An arginine at the end of a helix sits in the middle of this site, touched by both chains of the antibody Fv. It belongs to the target, 2-amino-4-hydroxy-6-hydroxymethyldihydropteridine pyrophosphokinase from Hallella bergensis.

Target sequence: MNKYSVILCLGSNVDQADHIDYARRILSERFDNVRLTRNLWTEPVGPSPARYLNCLAAFDTKLSYSDLNSMLKGIEREMGRNAEDKAEHLVKIDIDILKYDHTPYHLQDWERSYVKQLMKEIRGNYNS

Starting Fv: VH: QVQLQQPGAELVKPGASVKLSCKASGYTFTKNYIHWVKQRPGRGLEWIGRINPGYDFIKYNEKFKSKATLTVDKPSSTAYMQLSSLTSEDSAVYYCARIGQKVDRPDAYWGQGTTLTVSS VL: QAVVTQESALTTSPGETVTLTCRSSTGAINGSNLFNWVQEKPDHLFTGLIGGTSNREPGVPARFSGSLIGDKAALTITGAQTEDEAIYFCALLGVEYSVFGGGTKLTVL

In silico complex, binder last:
């Protein structure tokens, strides 16, 4: 069965450490051999009332892009993401696919300093 | 062979508490969730909650939060569910199950259940 | 809390194809929830059949398959056999909650 390499970006601007730690745990429970970076604080872009805490996760999966994305959005909803929080620019958890197999996504995010820093921890010098 | 061993029956009086056991073997106890499930005739299965034996990571069905307490004993590879303030509504068969959370490789193993009878 | 709905009973015959369905009250079945199908036979014998919505568990006969049909999970038995007479439960395994359906009694005549 073919597996596809995946890189995710996790972010939170409310109860940030707790939400990030919980999401990291969920991913480690759902997938084998999840590689997790350290967490990095970033200043908000746009109207966020608080700083973001971010990390990257990398793993392999048999899931299609569409099924993986649906599962990640479901995790966001179960962790309490709702319209009221969105209206207040609160993000309990955001989980985005930055790369699936050989295809990058969210191309502007790849240009951000924190992504570049954390990507060094994911790149093959630490894992094969 | 993965096995979950439960006592066959428990008889208890209303108002008491009981601690149901689930002894696991054949796998790494601390790396897999144990779920607890209630079955009454004609009422299907009710999920009570789950516990990760490697962490104190527990989730409860809201309906059971004030009734059930999940714990583990790592040295004996045994999961426990304590049910408090027993009533006749608690008479049921209770299962423990190791239900894998891995998306790409599912596996589920069930205990044979403990029949709990709450009777004066 | 989600409510998971299944047919209460279905009847089929040996050699026929039968499909059992499972629907969640709270939304799409292909979200964060992992779908499992479990078979209960007499003497409280529970056997996992399908996990991760479509992945057959080891040792489960090939006639059992799992799928999504619209916003429902489905268990299909292609070429039903008399020993397939049982109660079939689906379970939604989420991150905050899990829930079982009421079960489908399958009769094979």

That arginine is Arg30, and the surrounding surface mixes acidic residues (Glu29, Asp32, Glu78) with hydrophobic ones (Ile26, Phe31, Met71). Antibody residues are tagged VH or VL, and untagged residues are the target's. Numbering is sequential along each chain. The template is the best design at each point. All structures and outcomes here are computed, and none comes from an assay.

## Mutant 1: VH Q101M + VL E96S

The predicted consequence is roughly preserved binding. In CDR-H3, VH Met101 rests against Glu29, which the glutamine only grazed. In CDR-L3, VL Ser96 keeps the backbone hydrogen bond to Glu78 but loses the glutamate's bond to Tyr22. Gains and losses may cancel, and the template stays.

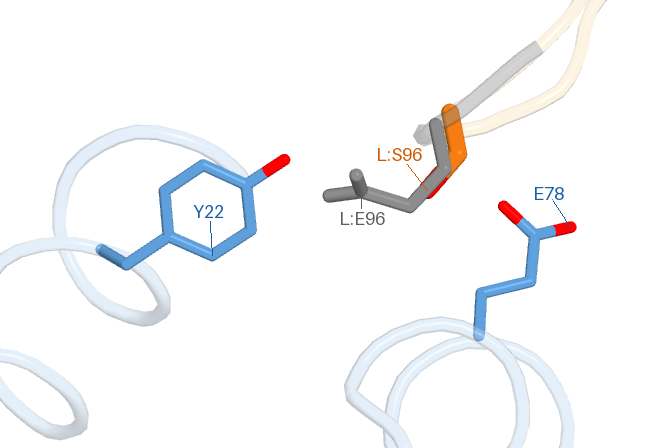
VL E96S, with the old side chain in gray, the new in orange, and target Tyr22 and Glu78 in blue. Here and below, any dashes link polar atoms that lie close in one sampled model; only those that persist from model to model count as bonds in the text.

## Mutant 2: VH Y33H + VH K102W

Should this pair be adopted, the target is expected to be held far more weakly. In the template, VH Tyr33 hydrogen-bonds to Glu29, while VH Lys102 forms a salt bridge with Asp32 and bonds to the backbone of Ser28 and Phe31. The mutant cannot be placed reliably, but tryptophan seems a poor replacement for that charged tip.

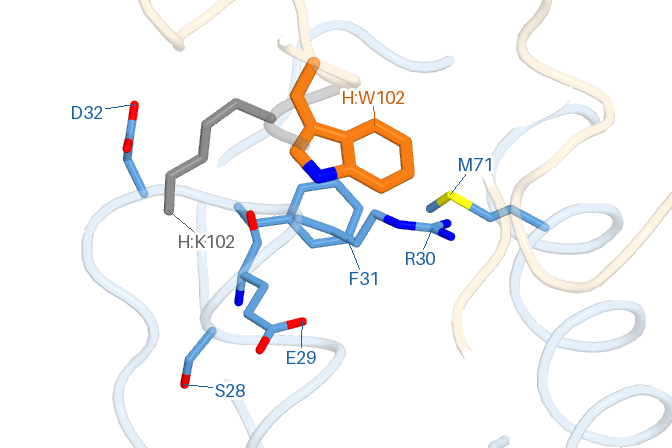
VH K102W laid onto the template's pose, beside target Ser28 through Asp32 and Met71.

## Mutant 3: VH K102L + VL S32N

Versus the template, this is predicted to be a much weaker binder. Leucine cannot make the lysine's polar side-chain contacts. The other substitution replaces VL Ser32 of CDR-L1, which bonds to Arg30 and Glu78 and lies against Gly74 and Ile75. No dependable structure emerges, and either change could be responsible.

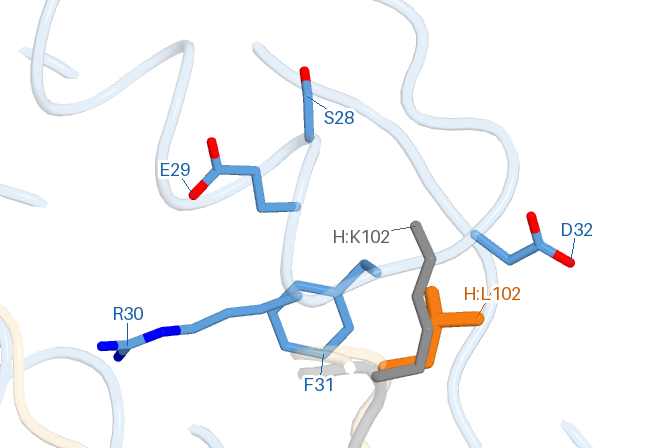
VH K102L with target Ser28 through Asp32.

## Mutant 4: VL N30A + VL S32R

Modelled binding after these substitutions is reduced. VL Asn30 had no stable contact, and alanine merely brushes Ser70. VL Arg32 gives up the serine's hydrogen bonds and brings a positive charge near Arg77, making it the likelier cause.

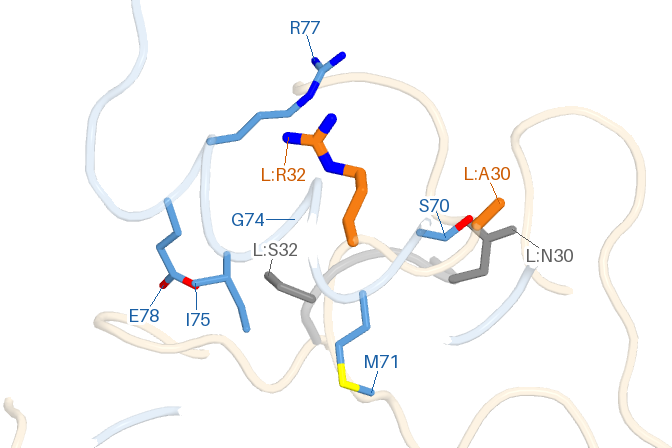
VL N30A + VL S32R near target Ser70, Arg77 and Glu78.

## Mutant 5: VL S32G + VL E96T

This mutant is computed to be a better binder, and it becomes the template. VL Gly32 loses the serine's contacts and only skims Asp67 and Met71, but nearby VL Asn30 gains a hydrogen bond to Ser70. VL Thr96 lets go of Tyr22 and bonds to Glu78 through both backbone and side chain.

Glycine may let CDR-L1 settle differently, while threonine puts a hydroxyl where one carboxylate sat beside another. Their contributions cannot be separated.

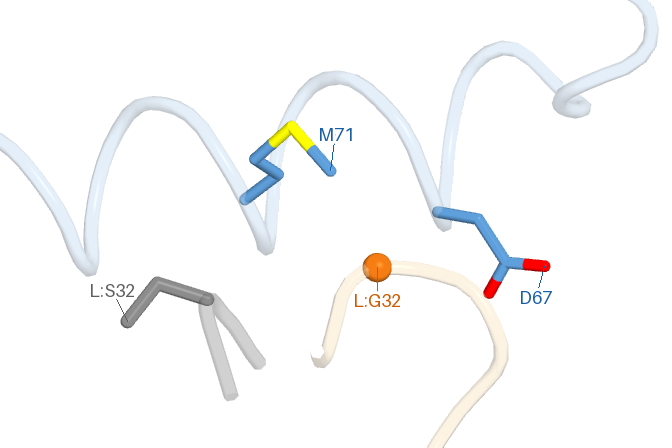
VL S32G near target Asp67 and Met71, with the old binder laid onto the new pose.

## Mutant 6: VH V103L + VL G32N

The predicted consequence is greatly weakened binding. VH Val103 makes a backbone-to-backbone hydrogen bond with Arg30 and nestles against Phe31 and Met71. Both substitutions add bulk near Met71, so crowding is plausible, though the mutant's placement is too uncertain to show it.

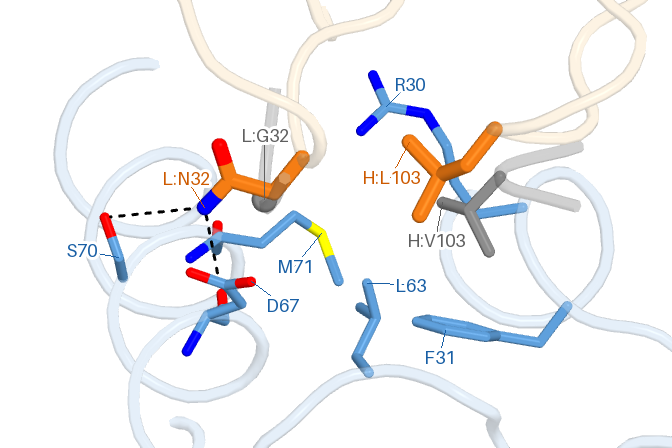
VH V103L + VL G32N around target Arg30, Phe31, Asp67 and Met71.

## Mutant 7: VH Y33N + VL T96A

With this pair, the target is expected to be held about as tightly, so the template stays. The smaller residues lose their hydrogen bonds to Glu29 and Glu78, respectively. CDR-H2 may compensate: VH Arg50 pairs with Glu29, the VH Asp56 backbone bonds to Arg25, and VH Phe57 reaches Ile26.

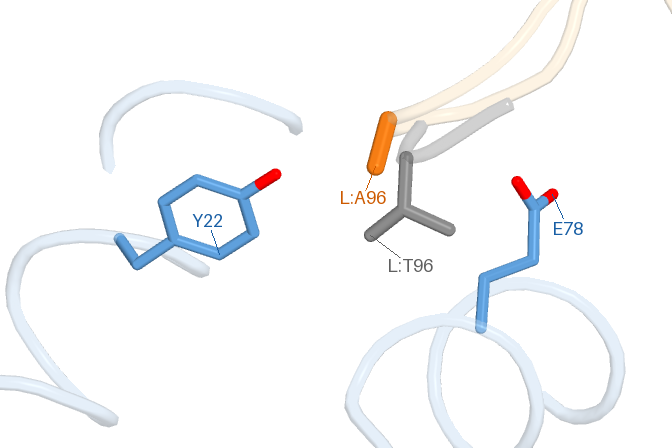
VL T96A with target Tyr22 and Glu78.

## Mutant 8: VL G32D + VL L34R

Against the template, this is modelled as a far weaker binder, with no trustworthy pose. VL Leu34 normally leans on Arg30, where another arginine could be repelled. Likewise, VL Asp32 could place its negative charge near Asp67.

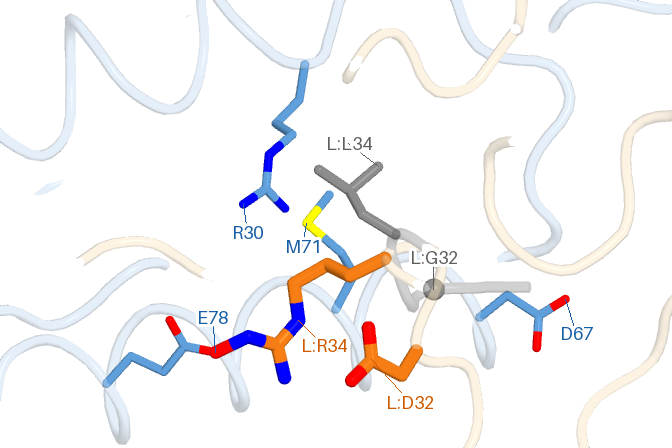
VL G32D + VL L34R with target Arg30, Asp67, Met71 and Glu78.

## Mutant 9: VH Y33E + VH R105K

Predicted binding is essentially unchanged, and the template is kept. VH Glu33 trades a hydrogen bond for a like charge beside Glu29, and VH Lys105 loses the arginine's salt bridge to Asp32. VH Arg50 again picks up Glu29, which may help, but the contacts do not fully explain this tolerance.

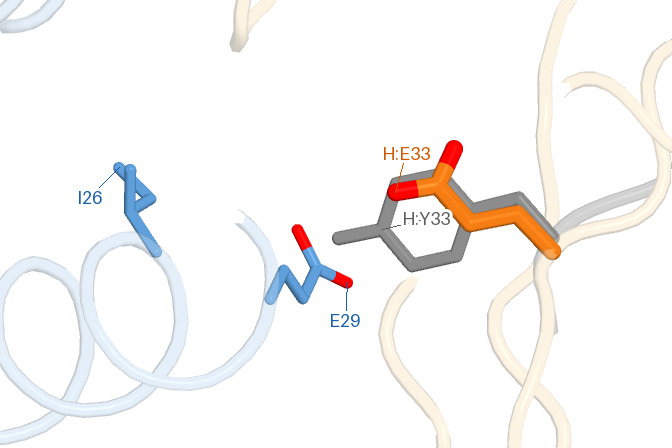
VH Y33E beside target Ile26 and Glu29.

## Mutant 10: VL G32L + VL L34E

This mutant is computed to be a much worse binder. Glutamate near Arg30 looks attractive on paper, yet no convincing complex results. The leucine's nonpolar contact at VL 34 may matter more than charge, or VL Leu32 may be too bulky.

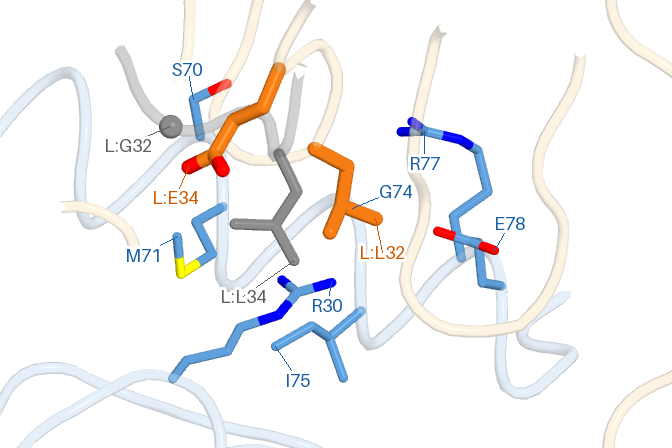
VL G32L + VL L34E laid onto the template's pose, near target Arg30, Met71, Ile75 and Glu78.

## Mutant 11: VH R50L + VH R105Y

The modelled consequence is weakened binding. VH Tyr105 exchanges the Asp32 salt bridge for a hydrogen bond to Lys3. VH Arg50 only grazes Tyr22 in the template, but leucine makes no lasting contact and cannot pair with Glu29 as the arginine does in mutant 9. That lost fallback, along with lost Tyr22 contacts from VH Lys59 and VL Val95, may explain the drop.

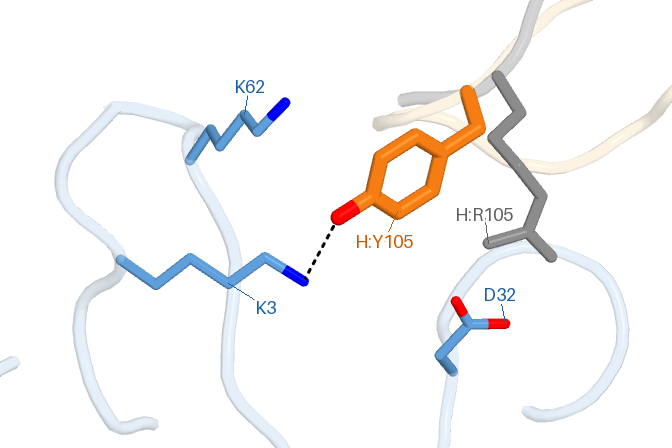
VH R105Y with target Lys3, Asp32 and Lys62.

## Mutant 12: VL G32R + VL L93R

Should these go in, the predicted hold on the target is far weaker. VL Arg32 lies against Asp67 without forming a salt bridge, and VL Arg93 loses the leucine's faint touch on Arg30. VL Asn30 also releases Ser70 and VL Leu34 releases Arg30, suggesting that CDR-L1 is displaced.

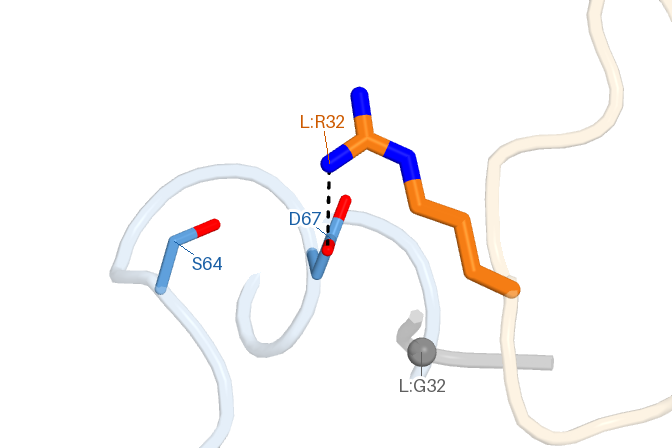
VL G32R near target Ser64 and Asp67, with the old binder laid onto the new pose.

## Mutant 13: VH Y55I + VH Q101M

Versus the template, this is predicted to be the stronger binder, and both substitutions are carried forward. VH Ile55 gives up the tyrosine's contact with Arg25, while VH Met101 settles against Glu29. Around them, VH Arg50 forms a salt bridge with Glu29, VH Phe57 meets Ile26, and VL Val95 swaps its backbone bond to Tyr22 for packing.

The benefit may be a closer overall fit along this helix. VH Q101M also appears in the neutral mutant 1, so it cannot take the credit alone.

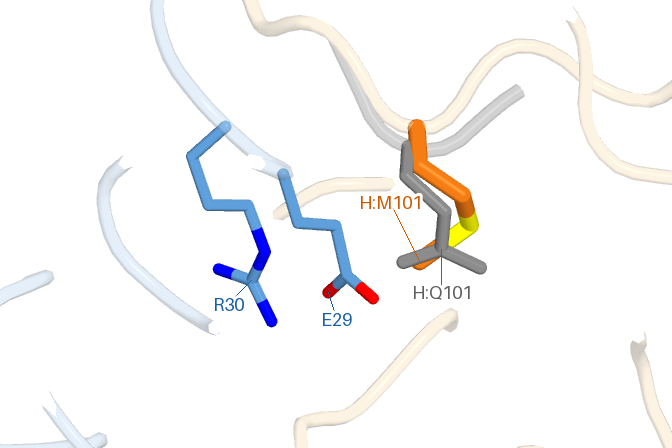
VH Q101M with target Glu29 and Arg30.

## Mutant 14: VH V103Q + VL G94R

Computed binding is about the same, so neither substitution is kept. VH Gln103 retains the backbone bond to Arg30 but loses packing with Arg30 and Met71. VL Arg94 adds a salt bridge to Glu78 and a backbone bond to Arg30, while VH Arg50 loses Glu29. It looks like an even trade.

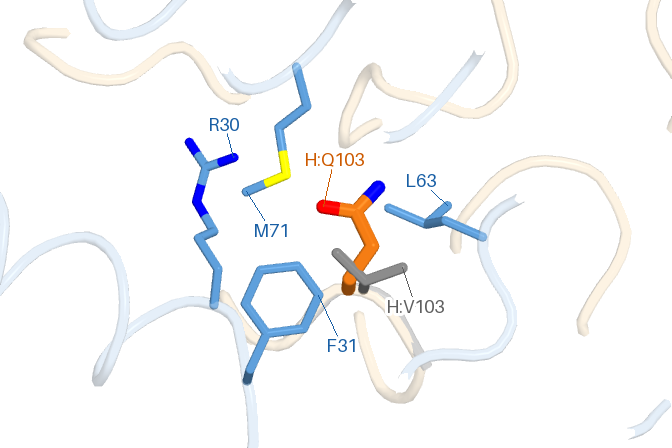
VH V103Q with target Arg30, Phe31, Leu63 and Met71.

## Mutant 15: VL L93W + VL V95Y

This is predicted to be a far worse binder than the template. VL Trp93 finds no stable partner. VL Tyr95 reaches Glu29 and Arg30 but abandons the valine's contacts with Tyr22 and Ile75 and its backbone bond to Glu78. The salt bridges from VH Arg50 to Glu29 and VH Asp104 to Lys3 also disappear, so the larger rings may shift the whole interface.

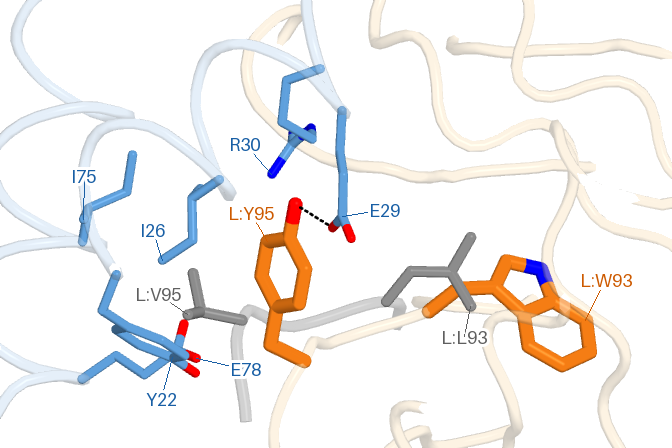
VL L93W + VL V95Y among target Tyr22, Ile26, Glu29, Arg30, Ile75 and Glu78.

## What the target wants

The best design is mutant 13, carrying VH Y55I + VH Q101M + VL S32G + VL E96T. It is predicted to bind far better than the start, with a confidently modelled interface.

Final sequence: VH: QVQLQQPGAELVKPGASVKLSCKASGYTFTKNYIHWVKQRPGRGLEWIGRINPGIDFIKYNEKFKSKATLTVDKPSSTAYMQLSSLTSEDSAVYYCARIGMKVDRPDAYWGQGTTLTVSS VL: QAVVTQESALTTSPGETVTLTCRSSTGAINGGNLFNWVQEKPDHLFTGLIGGTSNREPGVPARFSGSLIGDKAALTITGAQTEDEAIYFCALLGVTYSVFGGGTKLTVL

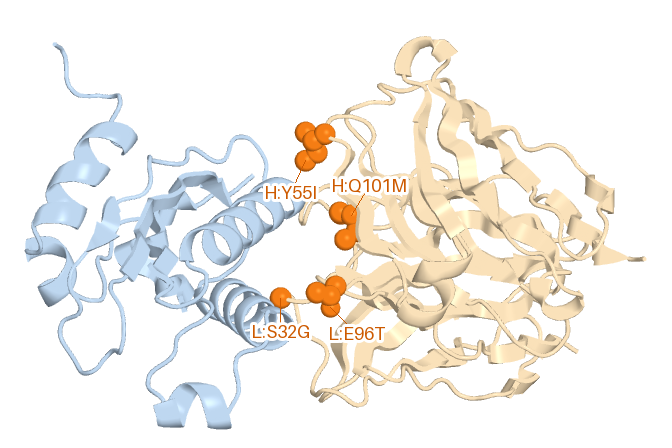
The final complex, with the target pale blue, the binder pale orange, and side chains that differ from the start as orange spheres.

The predictions favor a CDR-H3 that grips the helix end around Arg30, with VH Lys102 reaching Asp32 and the target backbone, and VH Val103 covering Phe31, Leu63 and Met71. Glu29 is surrounded by VH Tyr33, VH Arg50 and VH Met101. On the light chain, they favor glycine at VL 32, leucine at VL 34 against Arg30, a compact valine at VL 95, and threonine at VL 96 bonding to Glu78.

VH 33, VH 103, VH 105 and VL 96 accept some changes when other contacts appear. The predictions argue against hydrophobic replacements for VH Lys102, charges at VL 34, large aromatics at VL 93 and VL 95 together, and side chains larger than serine at VL 32. Every substitution comes paired with another, so each of these preferences remains an inference.